# A minibinder against a PEGA domain-containing protein

The starting design was a 94-residue helical minibinder that laid its third and fourth helices across several strands and adjoining loops of its target, a PEGA domain-containing protein from a Gemmatimonadota bacterium. All structures and binding outcomes described here were computed, not measured.

Target sequence: MLGGPSRVASRAGGARSDSASGPSRPAIRSGAPAPRRAGPPAGRLRLLTTPPDAEIVIDSRRVGVGSAFDLGIVPGPRHLEVRARGYETFDTTVVIEPGSTLSLGRVTLRSRGSR

Starting binder sequence: NEEKRRMIEEILGLVERVLRRIFPGDRRRVRRKKRAFRRALRRMRLETLEFFREMLAQVEEAESERDFRLRLRQVARFMAENPPLRGIYRDIFQ

Structure prediction before any mutation:
């Protein structure tokens, strides 16, 4: 009853993509043409950090150290972290609007420790 | 415009203080570099000037020699990537 092996229940293949949109949407014939439909224009981010060697991380990817000037970011809500050894991490969500620049000014980290 | 002129004078104050630290005791060189900066800053957009001012302000706030050098390196990189400042970058940092 409980078979471990591949049962036919795995449905033969998986869902074919029956969406026959392919023929009516030649966009896929392109093994190549660069997509003309780029997404919305990137937003941009500006900030300076204190300390000056703090890492700037967007959505878990390091995008800079110490500063960002007109850094291109995919629009939408993004997780921003700014971190440095010996300091509390600054962690927030920013909303990046297409074609706009978000200026955060200085991001000053608080030292860890008593005081 | 007037906002830009005020920004430029504020930047030049910061620049002079940084230059005096880089070239201690060399008042003639500091004055010469400051004049070159004034010329370059007039060619920059206000928002670029605002960012440069803030970057320079952070250099002045450095609390150690290492911190100062890190911030100064960032200023130099910005200058190298900003055409109006590129000649001054080469003159000071190359």
């Amino acid at each position: 009853m409980l078979g471990g092996p591949s049962r036919v229940a795995s449905r033969a293949g998986g869902a074919r993509s029956d969406s026959a949109s392919g023929p009516s949407r030649p966009a896929i014939r392109s093994g190549a043409p660069a997509p003309r439909r780029a997404g919305p224009p990137a937003g941009r981010l500006r900030l300076l950090t204190t300390p000056p060697d703090a890492e700037i991380v967007i959505d878990s990817r390091r995008v800079g150290v110490g500063s960002a000037f007109d850094l291109g970011i995919v629009p939408g809500p993004r997780h921003l972290e700014v971190r440095a050894r010996g300091y509390e991490t600054f962690d927030t969500t920013v909303v990046i609007e297409p074609g706009s620049t978000l200026s955060l000014g200085r991001v000053t980290l608080r030292s860890r420790g008593s005081r | 415009n007037e906002e830009k002129r005020r920004m430029i004078e504020e930047i030049l104050g910061l620049v002079e203080r940084v230059l005096r630290r880089i070239f201690p005791g060399d008042r003639r060189r500091v004055r010469r570099k400051k004049r070159a900066f004034r010329r370059a800053l007039r060619r920059m957009r206000l928002e670029t000037l605002e960012f440069f001012r803030e970057m320079l302000a952070q250099v002045e706030e450095a609390e150690s020699e290492r911190d100062f050098r890190l911030r100064l390196r960032q200023v130099a990189r910005f200058m190298a990537e900003n055409p109006p400042l590129r000649g001054i970058y080469r003159d000071i940092f190359q």

On binder helix 3, Phe51, Glu54, Met55 and Gln58 gathered around target Leu48, while Thr48 and Phe51 touched target Phe69. Salt bridges flanked this hydrophobic patch, linking binder Glu47 to target Arg46 and binder Glu54 and Glu61 to target Arg106. On helix 4, Leu70, Arg71 and Gln74 met the target loop at Pro52, and Phe78 rested against target Phe69.

Each step mutated the parent sequence, meaning the best design so far, and was judged against it.

## The Leu48 patch and the neighbouring target loop

Step 1 set F51L and L70V against the parent sequence, and predicted binding was far worse. Binder Phe51 had lain against target Leu48, Ser67 and Phe69, and binder Leu70 against target Pro52. The variant could not be placed reliably on the target, so its contacts were unknown. Shrinking both side chains may have removed too much hydrophobic contact, but their effects could not be separated.

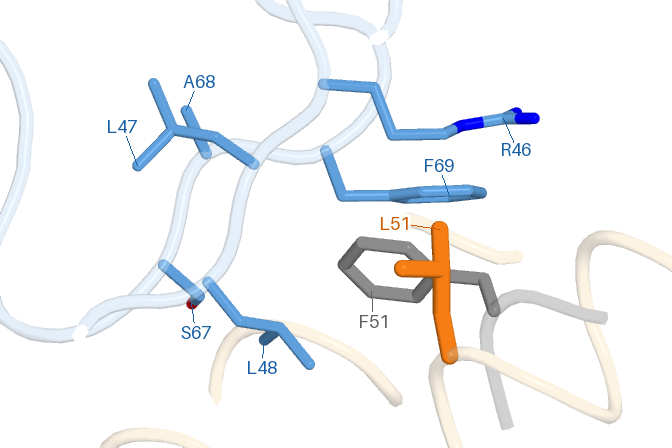
F51L near target Leu48, Ser67 and Phe69, with the old side chain gray, the new one orange and target residues blue. Here and below, any dashes link polar atoms that lie close in one sampled model; a bond that most other predictions lack is treated as absent in the text.

In step 2, the predicted affinity of the F51W and E54D variant sank far below that of the parent sequence. Again no dependable pose emerged. Tryptophan may have been too bulky for the space that binder Phe51 filled, while aspartate shortened the side chain that had reached target Leu48 and Arg106. This step alone could not assign the loss to either.

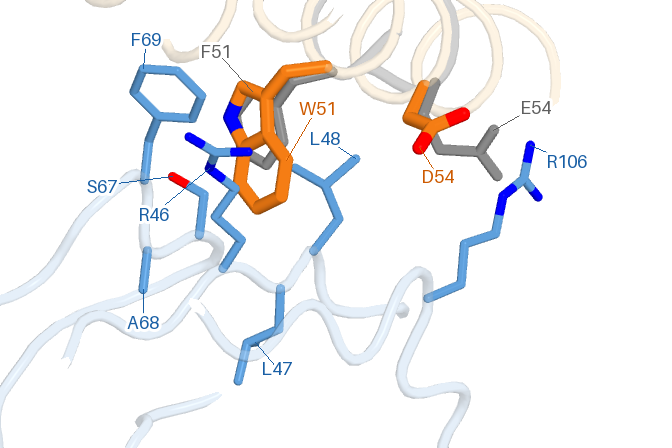
F51W and E54D, with the variant laid onto the earlier design's pose, near target Leu48, Phe69 and Arg106.

Step 3 concerned E54D together with R71Y, and computed binding improved greatly. Binder Asp54 only grazed target Leu48 and Arg106, giving up the glutamate's salt bridge. Binder Tyr71 kept the arginine's contact with target Pro52 and added a hydrogen bond to target Thr50. Elsewhere, binder Phe51 reached target Arg46, binder Arg66 formed a salt bridge with target Asp53, and binder Gln74 hydrogen-bonded to target Ser67.

An uncharged side chain may have suited the proline's nonpolar ring better than arginine did, although neither mutation was isolated. Since E54D was tolerated here, F51W became the likelier cause of the loss in step 2. Both E54D and R71Y were carried forward.

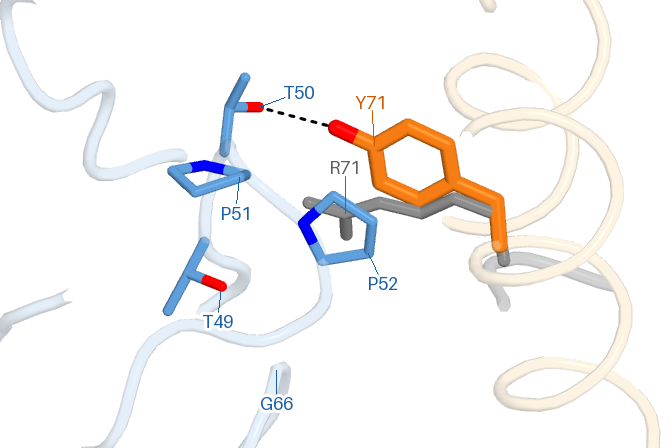
R71Y beside target Thr49, Thr50, Pro51 and Pro52.

In step 4's variant, Y71R with Q74M, the binder's modelled hold on the target was weaker. Binder Arg71 still touched target Pro52 but lacked the hydrogen bond to target Thr50. Binder Met74 lay against target Pro52 and Gly66, without the glutamine's hydrogen bonds to target Ser67. Packing around target Arg46 also rearranged. The restored charge, the missing amide or both could have been responsible, and the parent sequence was retained.

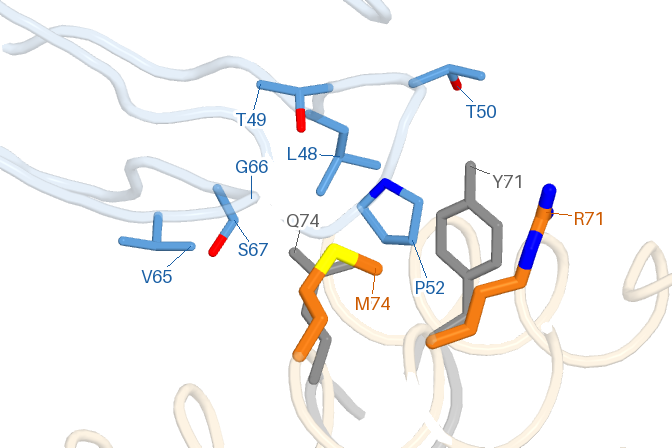
Y71R and Q74M near target Thr50, Pro52, Gly66 and Ser67.

## Charged positions at the periphery

Once E47D was made in step 5, the binder was predicted to grip the target more tightly than the parent sequence did. Binder Asp47 kept the salt bridge with target Arg46, and binder Arg45 no longer sat close to that same arginine. The shorter acid may have held the ion pair in a geometry that kept the two positive charges apart. E47D joined the parent sequence.

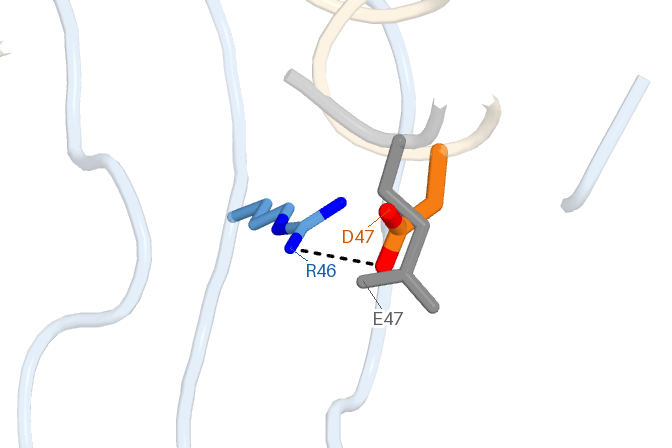
E47D beside target Arg46.

Step 6 compared E81R with the parent sequence, and predicted binding was equivalent. Neither glutamate nor arginine at this position on binder helix 4 made a lasting contact with the target. The pose shifted, but the reversed charge apparently had no partner to attract or repel. The mutation was not kept.

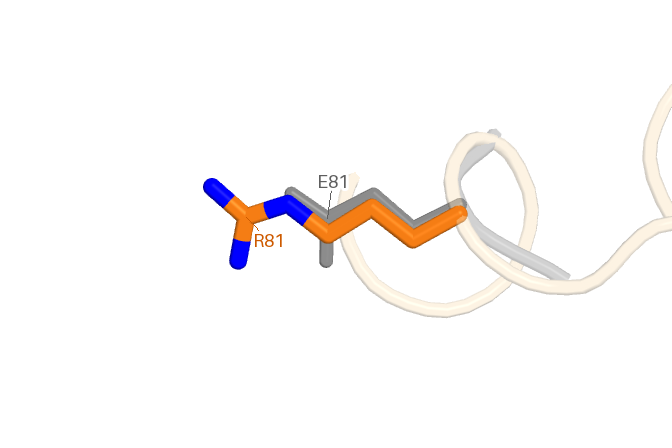
E81R, with no target residue close enough to be drawn.

In step 7, the D47F variant's expected affinity fell below that of the parent sequence. The phenylalanine leaned on target Arg46, where aspartate had formed a salt bridge. Aromatic rings can interact favorably with arginine, but here that contact seemed a poor substitute for an opposite charge. Binder Asp47 stayed.

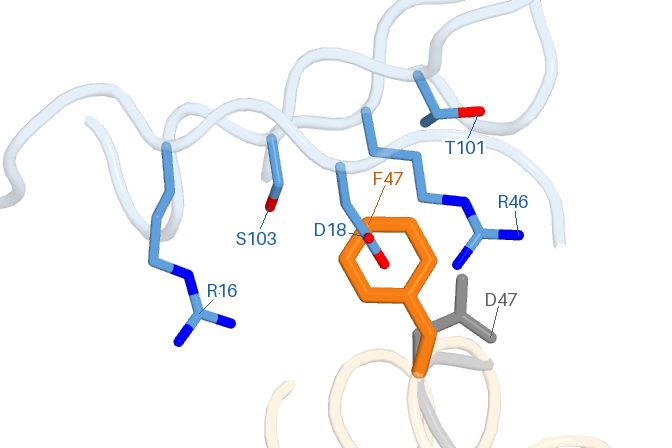
D47F, with the old binder laid onto the new pose, near target Arg46, Thr101 and Ser103.

## Around the target's Pro52 loop

The mutation in step 8 was L70I, and computed binding worsened. Both side chains rested on target Pro52, so the contacts did not explain the difference. Isoleucine branches closer to the backbone and favors helices less than leucine does, which may have disturbed the fit. Binder Leu70 was retained.

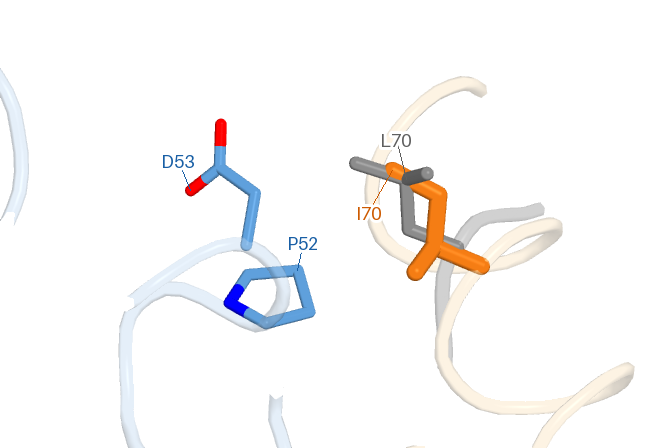
L70I beside target Pro52 and Asp53.

In the Q74N variant of step 9, the binder's predicted hold on the target was stronger. Binder Gln74 had hydrogen-bonded to the backbone and side chain of target Ser67. Asparagine bonded instead to the backbone of target Pro52, while staying against target Gly66, and binder Leu70 gained contact with target Asp53. The shorter, less flexible amide may have let helix 4 settle more snugly against the loop. Q74N was carried forward.

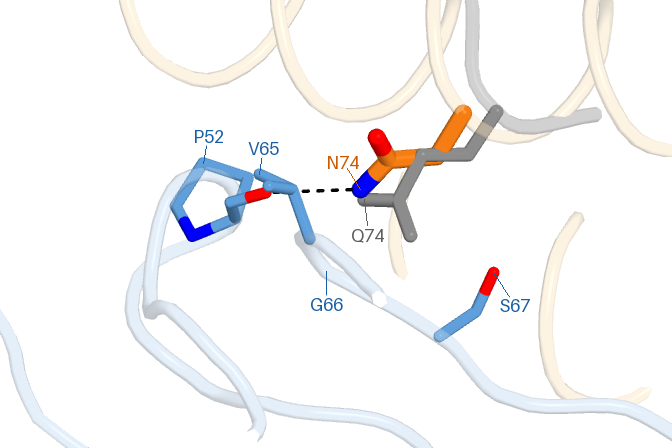
Q74N among target Pro52, Val65, Gly66 and Ser67.

Once Y71W and F78R were made in step 10, the binder was expected to grip far more loosely than the parent sequence did. Binder Trp71 spread across target Thr49, Thr50, Pro51 and Pro52 but lost the tyrosine's hydrogen bond. Binder Arg78 hydrogen-bonded to target Ser67, abandoning the packing against target Phe69. Binder Gln58 also gained contact with target Arg106, while binder Asp67 left target Pro52.

Crowding by the larger ring or the loss of hydrophobic cover on target Phe69 could each have contributed. Touching more of the target was evidently no guarantee of a better prediction, and both mutations were dropped.

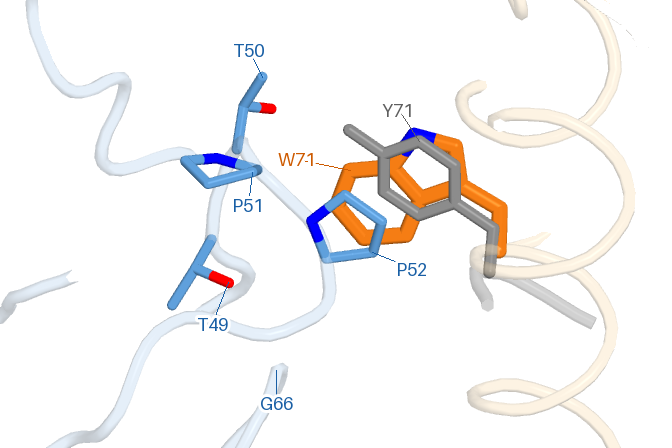
Y71W beside target Thr49, Thr50, Pro51 and Pro52.

Step 11 weighed D67K against the parent sequence, and modelled binding was about the same. Lysine touched target Pro52 just as aspartate had, suggesting that this contact did not depend on the sign of the charge. Binder Asp67 remained.

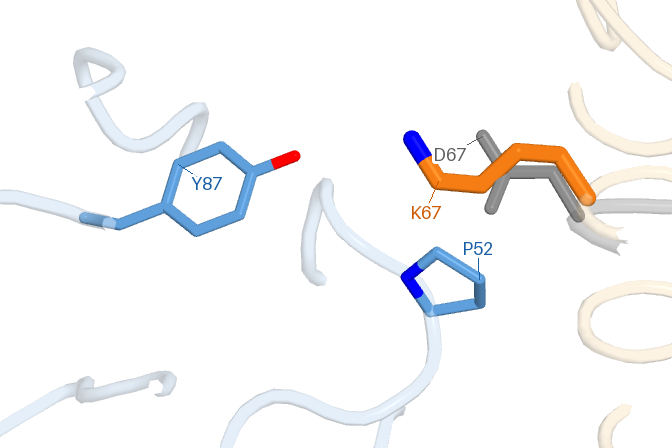
D67K near target Pro52 and Tyr87.

In step 12, the computed affinity of the L70F and N74H variant dropped below that of the parent sequence. Binder Phe70 still lay against target Pro52 and Asp53, and binder His74 preserved both the hydrogen bond to the target Pro52 backbone and the contact with target Gly66. These unchanged partners offered no explanation. One or both rings may have fitted less comfortably than the smaller side chains, and neither was kept.

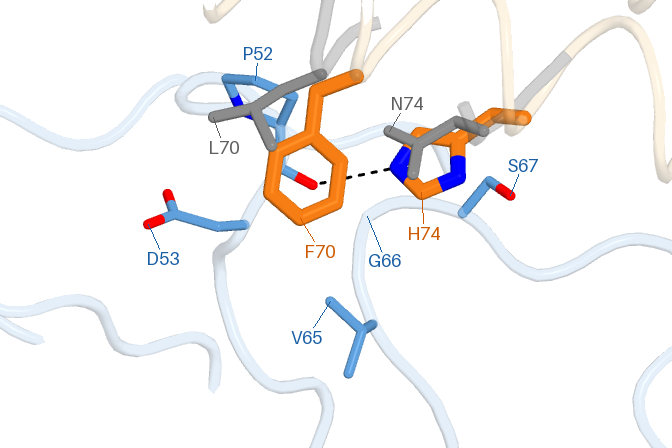
L70F and N74H near target Pro52, Asp53 and Gly66.

## Polar contacts with the target's strands

Step 13 concerned E61R, and predicted binding held roughly steady. The mutation replaced binder Glu61's salt bridge to target Arg106 with two neighbouring positive charges, a change that would ordinarily be unfavorable. Water screens exposed charges and long side chains can turn aside, so this bridge may have contributed little. The parent sequence kept Glu61.

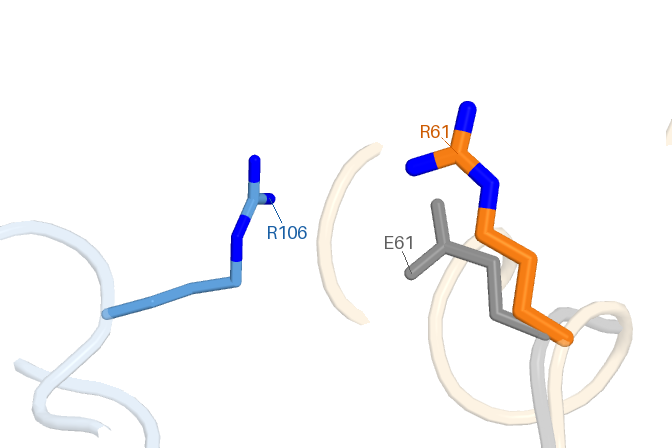
E61R beside target Arg106.

In the R77T variant of step 14, the binder's modelled hold was essentially unchanged. Binder Arg77 had hydrogen-bonded to the backbone of target Val65, whereas threonine made no consistent contact. The bond may barely have repaid the cost of restraining a flexible arginine. R77T was not adopted.

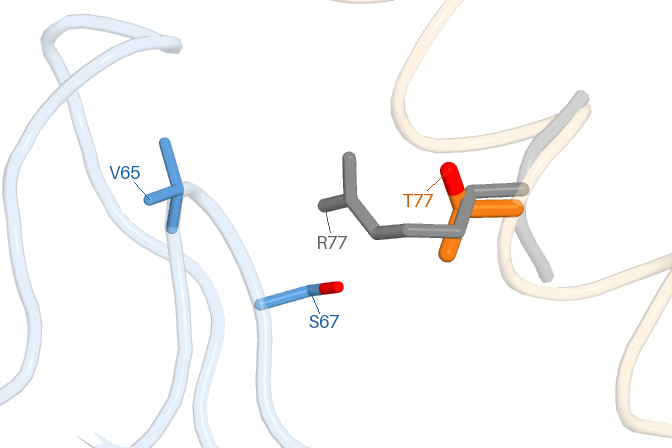
R77T near target Val65 and Ser67.

Once Y71L was made in step 15, the binder was predicted to grip about as tightly as the parent sequence did. Leucine kept the contact with target Pro52 but could not hydrogen-bond to target Thr50. That bond therefore seemed dispensable, and any contribution of R71Y in step 3 more probably came from placing an uncharged, hydrophobic group against the proline. Binder Tyr71 stayed.

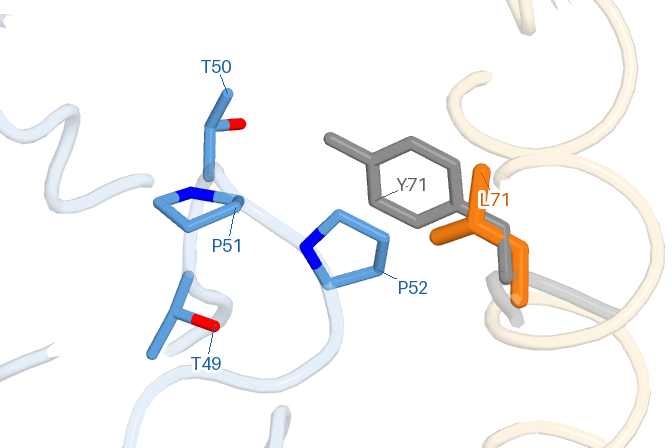
Y71L beside target Thr49, Thr50, Pro51 and Pro52.

## Against the target's Phe69

Step 16 set F78Y against the parent sequence, and computed binding was equivalent. Tyrosine rested on target Phe69 as phenylalanine had, and its hydroxyl apparently neither found a partner nor got in the way. The mutation was not kept.

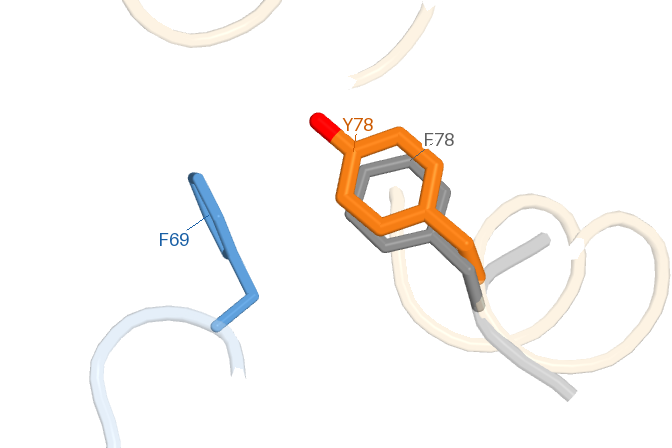
F78Y beside target Phe69.

In step 17, the F78L variant's predicted affinity stayed about level with that of the parent sequence. Leucine also lay against target Phe69, and binder Asp47 gained packing against target Arg46. Hydrophobic contact at binder position 78 thus seemed sufficient without an aromatic ring. Binder Phe78 was retained.

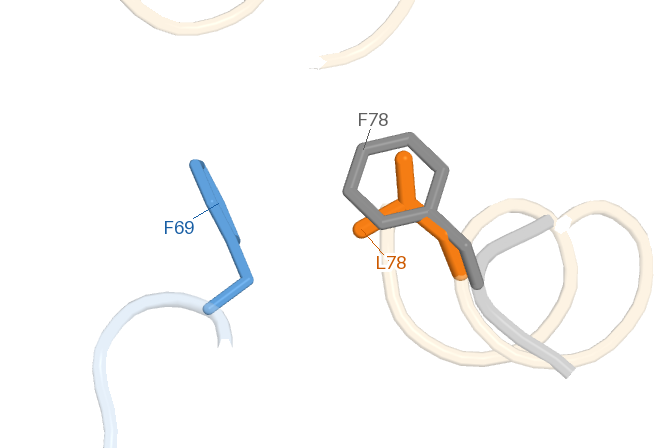
F78L beside target Phe69.

## The interface as a whole

The best design was the one reached in step 9, carrying E47D, E54D, R71Y and Q74N. It was predicted to bind far better than the starting design, and its interface was modelled with confidence.

Final binder sequence: NEEKRRMIEEILGLVERVLRRIFPGDRRRVRRKKRAFRRALRRMRLDTLEFFRDMLAQVEEAESERDFRLYLRNVARFMAENPPLRGIYRDIFQ

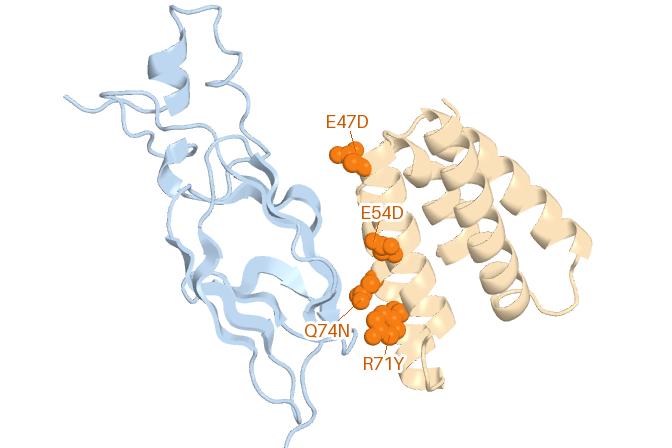
The whole final complex, with the target pale blue, the binder pale orange and the side chains that differ from the start as orange spheres.

On binder helix 3, the predictions favored a hydrophobic centre with an acid beside it. Binder Phe51 covered target Arg46, Leu47, Leu48 and Phe69, supported by binder Thr48, Met55 and Gln58, which were never mutated. At binder position 47, facing target Arg46, aspartate was preferred to both glutamate and phenylalanine.

On binder helix 4, the predictions favored a close fit to the target's Pro52 loop: leucine at 70, tyrosine or leucine at 71, and asparagine at 74 to hydrogen-bond with the loop's backbone. Phenylalanine, tyrosine and leucine served equally at binder position 78 against target Phe69. Binder positions 61, 67, 77 and 81 tolerated the substitutions tried, and neither salt bridge to target Arg106 appeared essential.

The predictions argued against removing the acid at binder position 47 or placing isoleucine at 70. With less certainty, because these mutations came in pairs, they also disfavored a smaller or larger side chain at 51, valine or phenylalanine at 70, arginine or tryptophan at 71, methionine or histidine at 74, and arginine at 78.